Researcher: A phenylalanine in a loop of acylphosphatase marks the site for this 92-residue helical minibinder.

The target sequence is: MTTNNNGQAEERRAKTVRVLIKGRIQGVFYRNWTVENARELGMNGWVRNRRDGSVEALFSGDTQLVDRMVEKCRCGPNGASVTGVQVHPSSETAGDGFQKKPTL

The starting binder is: MIDFEKMSRDELDELYKEEPELDSHVLDYKDVVNMVKIIVAEGSPDEKKQLRKLKKIAKKLLKKVKGSSKLSKILRKNYRKIIKKIERLIAQ

Here is the predicted structure of the unmutated complex.
Amino acid sequence: MTTNNNGQAEERRAKTVRVLIKGRIQGVFYRNWTVENARELGMNGWVRNRRDGSVEALFSGDTQLVDRMVEKCRCGPNGASVTGVQVHPSSETAGDGFQKKPTL
Amino acid sequence: MIDFEKMSRDELDELYKEEPELDSHVLDYKDVVNMVKIIVAEGSPDEKKQLRKLKKIAKKLLKKVKGSSKLSKILRKNYRKIIKKIERLIAQ
């Protein structure tokens, strides 16, 4: 439970985003890096390679931690060269935990 | 013997219809192979340190490949080969 500056009790907000990451990011363990970091932040969702060379992820969890996860994606693991991160609100239901999905 | 390094995406898709869990493991293996290429091509003073780190990652990934199927056994064999290559590169 998080209290705002007016003393109102406000439940910690959750959100879900779909993220598309572009650059030189496949072949450098980007998916494994994503799983590790997302799990550390308590995210539910998934990550996958796409055939066009991009990486796609769904992050669901606490709003501030989702934003933190997205900012981490702008750097990625050593060896990655991220050129773009597109973030879209999503209503997709994430399951429990964070996994890799087959390439699409 | 199957060489996962050289398989096309379409060939991998057909393979994964039978064993969906292998998709992730084969992609991890291909990442190891690609990272060896990147590290060697870069040729930085830290090359051996990077290869030692990659070896540890590859060994951890190999341990995650479970099962008794022909494909999983071949993938583990491929992992052992790339790990030996990394060891030789470190020893140079």

How do they meet?

Modeller: Every structure and binding outcome here is a computed prediction, with nothing measured experimentally. The phenylalanine is target Phe29, and binder helices 2 and 3 gather around it. Acidic binder residues pair with target Arg31, Arg51 and Lys100. Each variant is built on the best design so far, which we call the reference.

Researcher: The first variant puts glutamine in place of binder Asp23, which grazes target Pro102 and Thr103, and tyrosine in place of Asp31, which lies against target Gly27 and Phe29, hydrogen-bonds to the Phe29 backbone and forms a salt bridge with Arg31. Does it match, exceed or fall short of the reference?

Modeller: Its predicted binding falls far short. No reliable pose emerges, and the two replacements cannot be judged separately.

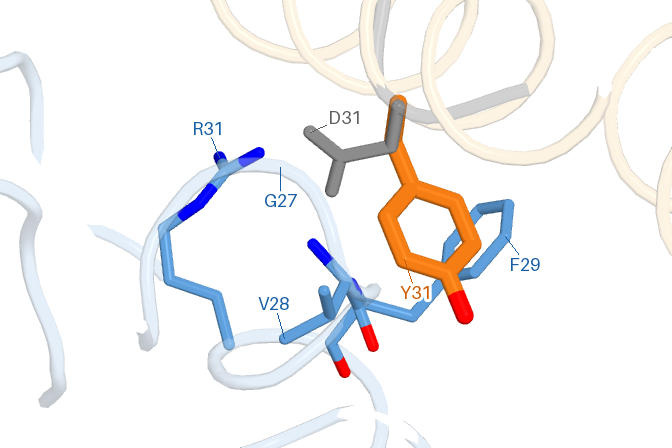
Tyrosine (orange) in place of binder Asp31 (gray), overlaid on the reference pose, with target Gly27, Val28, Phe29 and Arg31 in blue. In every panel, a dashed line is a polar contact in that particular model; the text follows the consensus of the predictions, so the two can differ.

Researcher: Take glutamine in place of binder Asp23 again, with methionine in place of Val32, which rests on target Phe29. Is recognition compromised?

Modeller: Yes, predicted recognition suffers, and the binder's placement is uncertain. Methionine might crowd the ring, but either replacement could be responsible.

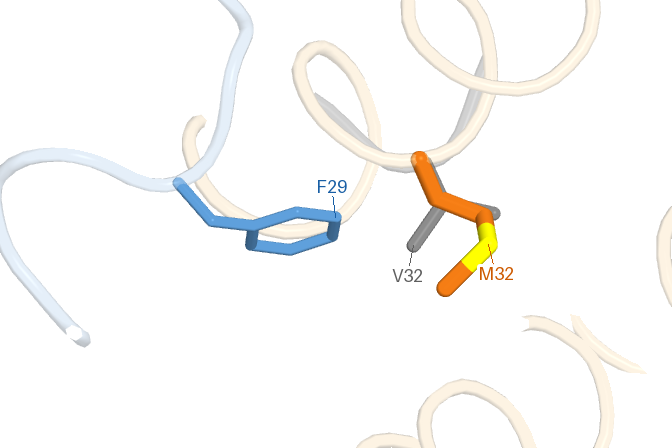
Methionine in place of binder Val32, beside target Phe29.

Researcher: How does leucine in place of binder Asp23 rank, altering only that light contact with target Pro102 and Thr103?

Modeller: Far below the reference in predicted binding, with no dependable pose. Even a glancing contact can matter, and this one may need a polar group.

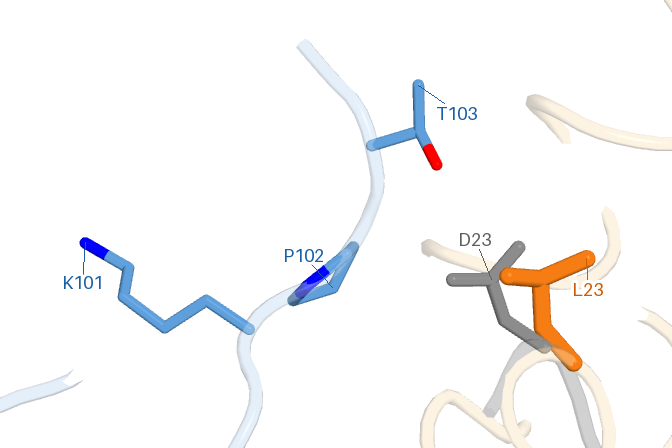
Leucine in place of binder Asp23, overlaid on the reference pose, with target Lys101, Pro102 and Thr103.

Researcher: Next come glutamate in place of binder Ser24, which hydrogen-bonds to target Lys100, and threonine in place of binder Asp31, at the target's Phe29 loop. How does this variant bind?

Modeller: Much more weakly, by prediction, and its position is unresolved. Threonine may fail to reproduce the aspartate's polar contacts, though the glutamate could also contribute.

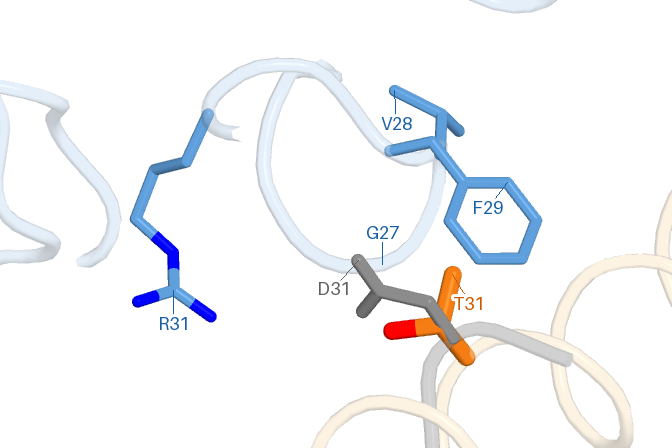
Threonine in place of binder Asp31, with target Gly27, Val28, Phe29 and Arg31.

Researcher: Binder Leu61, in helix 3, leans on target Phe29. With valine in its place, does the binder hold on more tightly?

Modeller: Seemingly not; its predicted grip loosens. There is no trustworthy pose, but the shorter valine plausibly struggles to reach the ring.

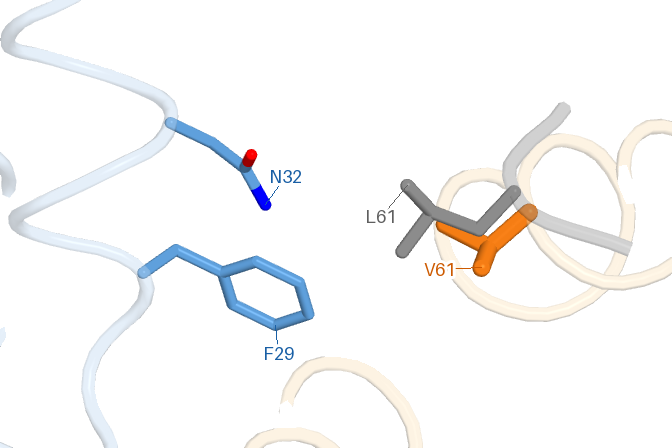
Valine in place of binder Leu61, with target Phe29 and Asn32.

Researcher: Now take glutamate in place of binder Ser24, the partner of target Lys100, and tyrosine in place of binder Asp28, which forms salt bridges with target Arg31 and Lys100 and a hydrogen bond with Asn32. How does it fare?

Modeller: Far worse in the prediction, without a settled pose. A bulky ring may not fit this polar cluster, although neither replacement is isolated.

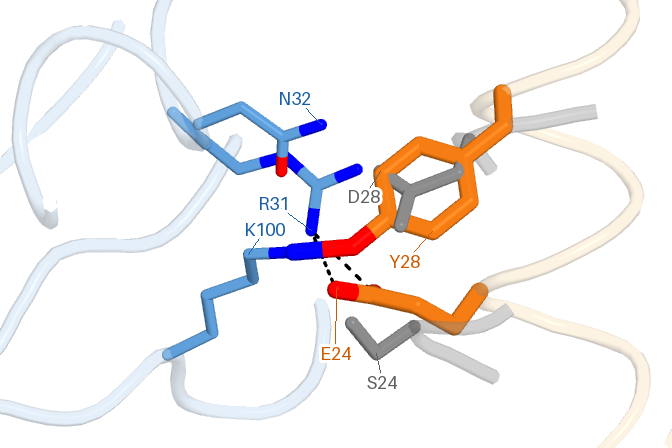
Tyrosine in place of binder Asp28 and glutamate in place of Ser24, with target Arg31, Asn32 and Lys100.

Researcher: With threonine in place of binder Val32, against target Phe29, does binding match, exceed or fall short of the reference?

Modeller: It is predicted to exceed it, so this becomes the reference. Thr32 only brushes the ring, while binder Asp23 gains a hydrogen bond to the backbone of target Thr103. Threonine resembles valine in shape and may permit a subtle reseating, but the contacts leave the cause unclear.

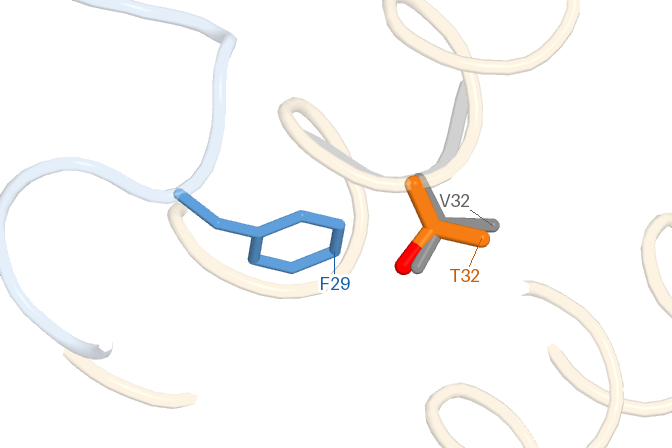
Threonine in place of binder Val32, beside target Phe29.

Researcher: Does isoleucine in place of binder Leu61, also against target Phe29, compromise recognition?

Modeller: Yes, predicted recognition declines. Ile61 still meets the ring, and binder Asp28 now does too, so the contacts do not explain the loss. Like valine, isoleucine branches next to the backbone, which may suit this helical position poorly.

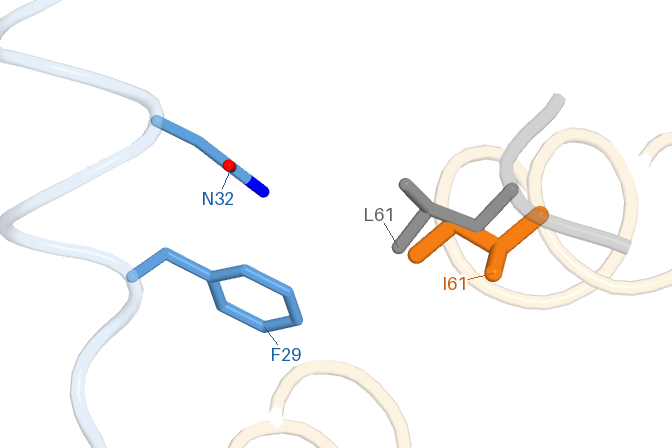
Isoleucine in place of binder Leu61, with target Phe29 and Asn32.

Researcher: Consider leucine in place of binder Arg9, which lies against target Arg51 and Thr103, and asparagine in place of binder Asp28, which engages target Arg31, Asn32 and Lys100. Where does that rank?

Modeller: Far below the reference in predicted binding, with no credible placement. Removing the charge that pairs with target Arg31 and Lys100 is a possible cause, but the leucine's share is unknown.

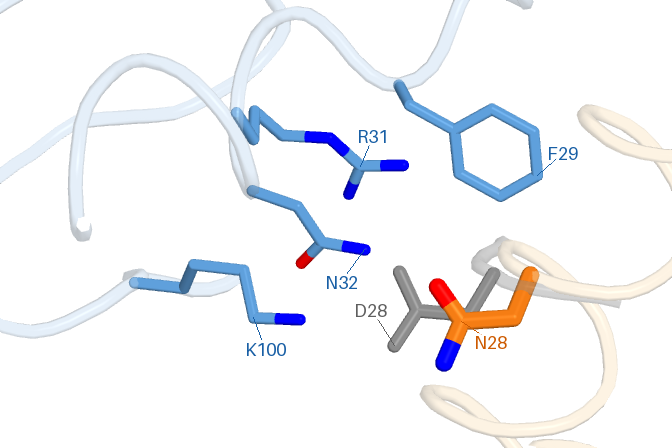
Asparagine in place of binder Asp28, with target Phe29, Arg31, Asn32 and Lys100.

Researcher: Binder Asp13 forms a salt bridge with target Arg51, and binder Asp31 still hugs the target's Phe29 loop. How does a variant with proline in place of Asp13 and tryptophan in place of Asp31 bind?

Modeller: Far more weakly, as modelled, and no clear pose results. Proline removes a charge and may disturb helix 1, while tryptophan may be too large for the loop. Either could suffice.

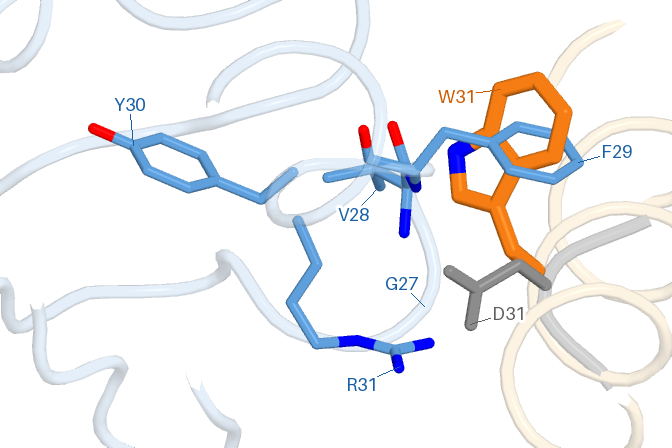
Tryptophan in place of binder Asp31, overlaid on the reference pose, with target Gly27 through Arg31.

Researcher: What about arginine in place of binder Lys77 and serine in place of Ala91, both in helix 4 and without lasting target contact? Is the hold tighter?

Modeller: Seemingly not; the predicted grip stays similar. Neither new residue engages the target, which probably explains it, and neither is carried forward.

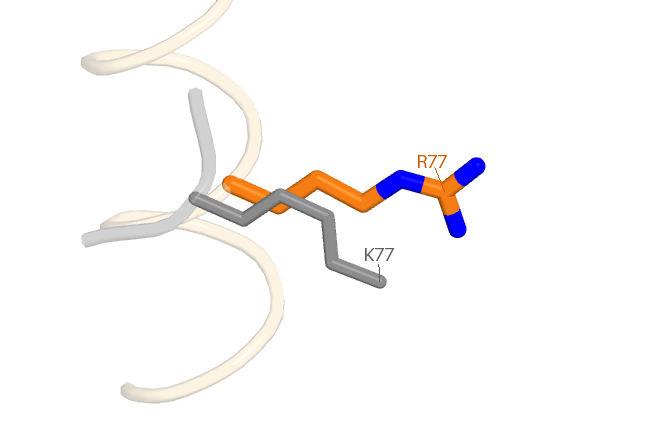
Arginine in place of binder Lys77, with no target residue near enough to show.

Researcher: Binder Asp23 now hydrogen-bonds to the backbone of target Thr103. How does alanine in its place fare?

Modeller: It is predicted to fare worse. Ala23 makes no persistent contact, although binder Tyr16 comes to rest on target Pro102. That apparently does not make up for the lost hydrogen bond.

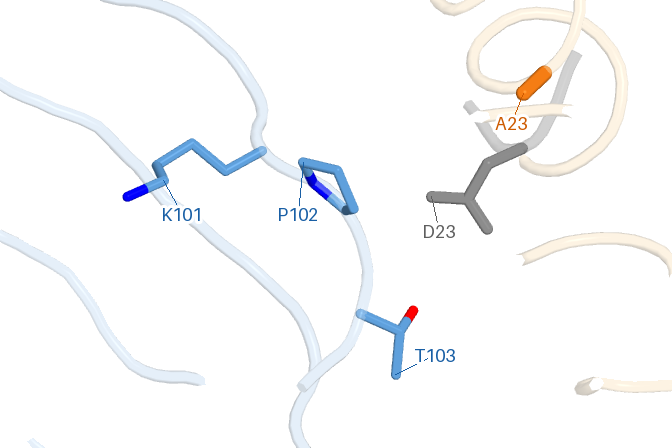
Alanine in place of binder Asp23, with target Lys101, Pro102 and Thr103.

Researcher: Binder Asn34 sits against target Gly27 and hydrogen-bonds to its backbone. Does threonine in its place match, exceed or fall short of the reference?

Modeller: Predicted binding falls short. Thr34 still touches the glycine but loses the hydrogen bond, probably because its hydroxyl cannot reach as far as the amide.

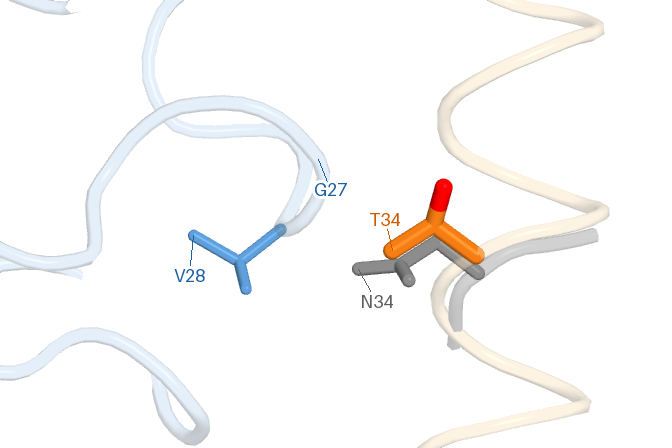
Threonine in place of binder Asn34, with target Gly27 and Val28.

Researcher: Does glutamate in place of binder Asp23, the partner of the target's Thr103 backbone, compromise recognition?

Modeller: No, predicted recognition improves greatly, making this the reference. Glu23 keeps the backbone hydrogen bond, also bonds to the Thr103 side chain and lies against target Pro102. The charge is unchanged, so the extra methylene probably helps by giving the carboxylate more reach.

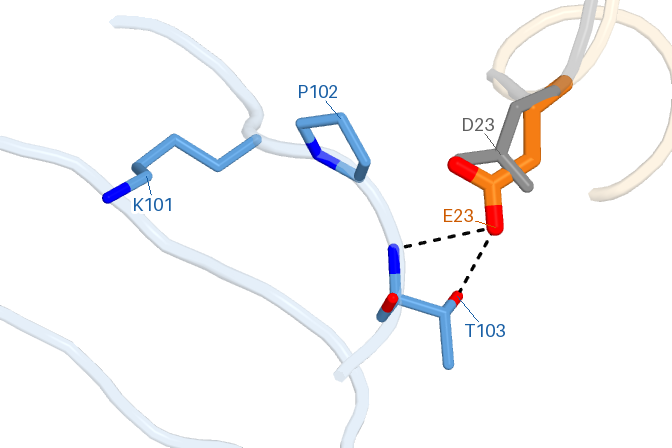
Glutamate in place of binder Asp23, with target Lys101, Pro102 and Thr103.

Researcher: Take leucine in place of binder Arg9, which touches the similarly charged target Arg51, and aspartate in place of binder Ser24, which hydrogen-bonds to target Lys100. How does it rank?

Modeller: Above the reference in predicted binding, and both replacements carry forward. Leu9 rests on target Arg51, which gains a salt bridge from binder Asp10. Binder Asp24 lies against target Lys100 and forms salt bridges with it and Arg31. Less repulsion and better charge pairing may both help, but their shares cannot be separated.

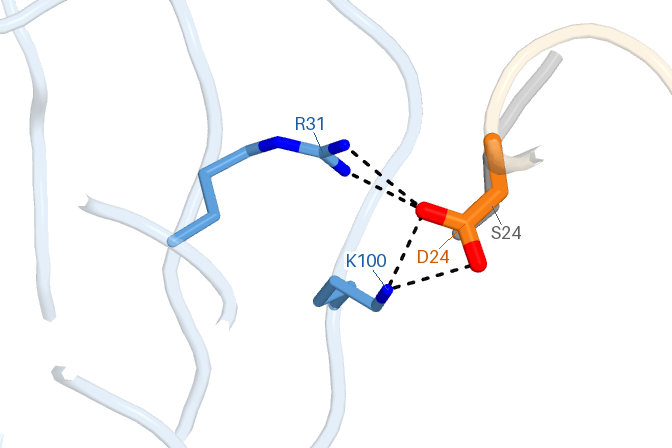
Aspartate in place of binder Ser24, with target Arg31 and Lys100.

Researcher: Now put alanine in place of binder Glu5, a loop residue without stable target contact, and asparagine in place of Asp28, still engaging target Arg31, Asn32 and Lys100. Is the hold tighter?

Modeller: Seemingly yes, by prediction, and this becomes the reference. Ala5 stays out of the interface, and Asn28 keeps only the hydrogen bond to target Asn32. The earlier variant containing Asn28 lacks binder Asp24, which may now cover the lost salt bridges. That could explain tolerance, but the contacts do not explain the gain, and neither replacement can be credited alone.

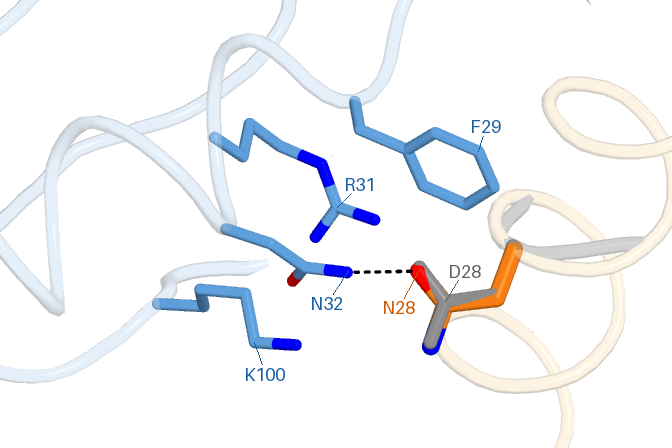
Asparagine in place of binder Asp28, with target Phe29, Arg31, Asn32 and Lys100.

Researcher: Binder Leu54, in helix 3, presses against target Phe29. How does a variant with glutamate in its place bind?

Modeller: It is expected to bind far more weakly. The pose changes, and Glu54 forms a salt bridge with target Arg24. A charge is probably unwelcome in the hydrophobic packing around the ring, and the new pairing does not appear to compensate.

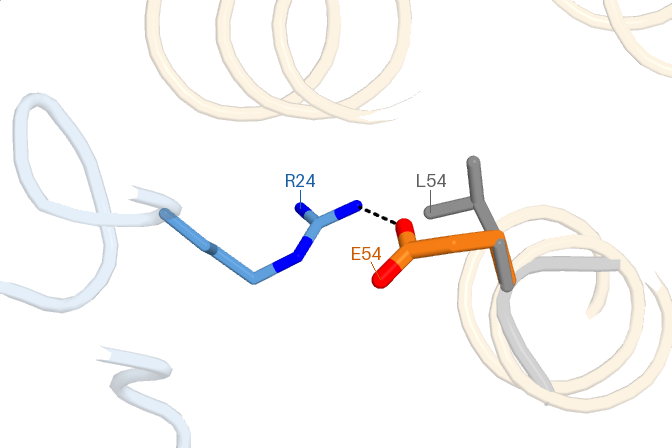
Glutamate in place of binder Leu54, with target Arg24 and the reference binder overlaid on the variant's pose.

Researcher: Which design is best overall?

Modeller: The one carrying Ala5, Leu9, Glu23, Asp24, Asn28 and Thr32. Its predicted binding is far better than the starting binder's, and its interface is modelled with confidence.

Its sequence is: MIDFAKMSLDELDELYKEEPELEDHVLNYKDTVNMVKIIVAEGSPDEKKQLRKLKKIAKKLLKKVKGSSKLSKILRKNYRKIIKKIERLIAQ

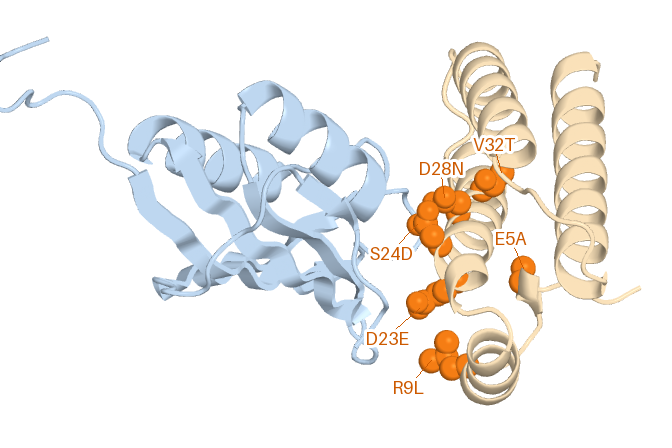
The final complex, with the target pale blue, the binder pale orange and side chains that differ from the start as orange spheres.

Researcher: What does this target want from a binder?

Modeller: The predictions favor hydrophobic side chains around target Phe29, supplied by binder Met35, Leu54 and Leu61, with threonine preferred to valine at neighboring position 32. Compact polar residues, binder Asp31 and Asn34, hydrogen-bond to the backbone of that target loop.

They also favor well-placed acids. Binder Glu23 reaches target Thr103, binder Asp24 pairs with target Arg31 and Lys100, and binder Asp10 and Asp13 pair with target Arg51, against which the binder's uncharged Leu9 rests. Binder Leu27 lies along target Arg31. Binder position 28 hydrogen-bonds to target Asn32, and asparagine seems acceptable there when a nearby acid supplies the salt bridges.

On the binder, the predictions argue against glutamate at 54, valine or isoleucine at 61, threonine at 34, and leucine or alanine at 23. Aromatics at 28 or 31, threonine at 31, glutamine at 23, glutamate at 24, methionine at 32 and proline at 13 also look risky, though that evidence comes only from paired replacements.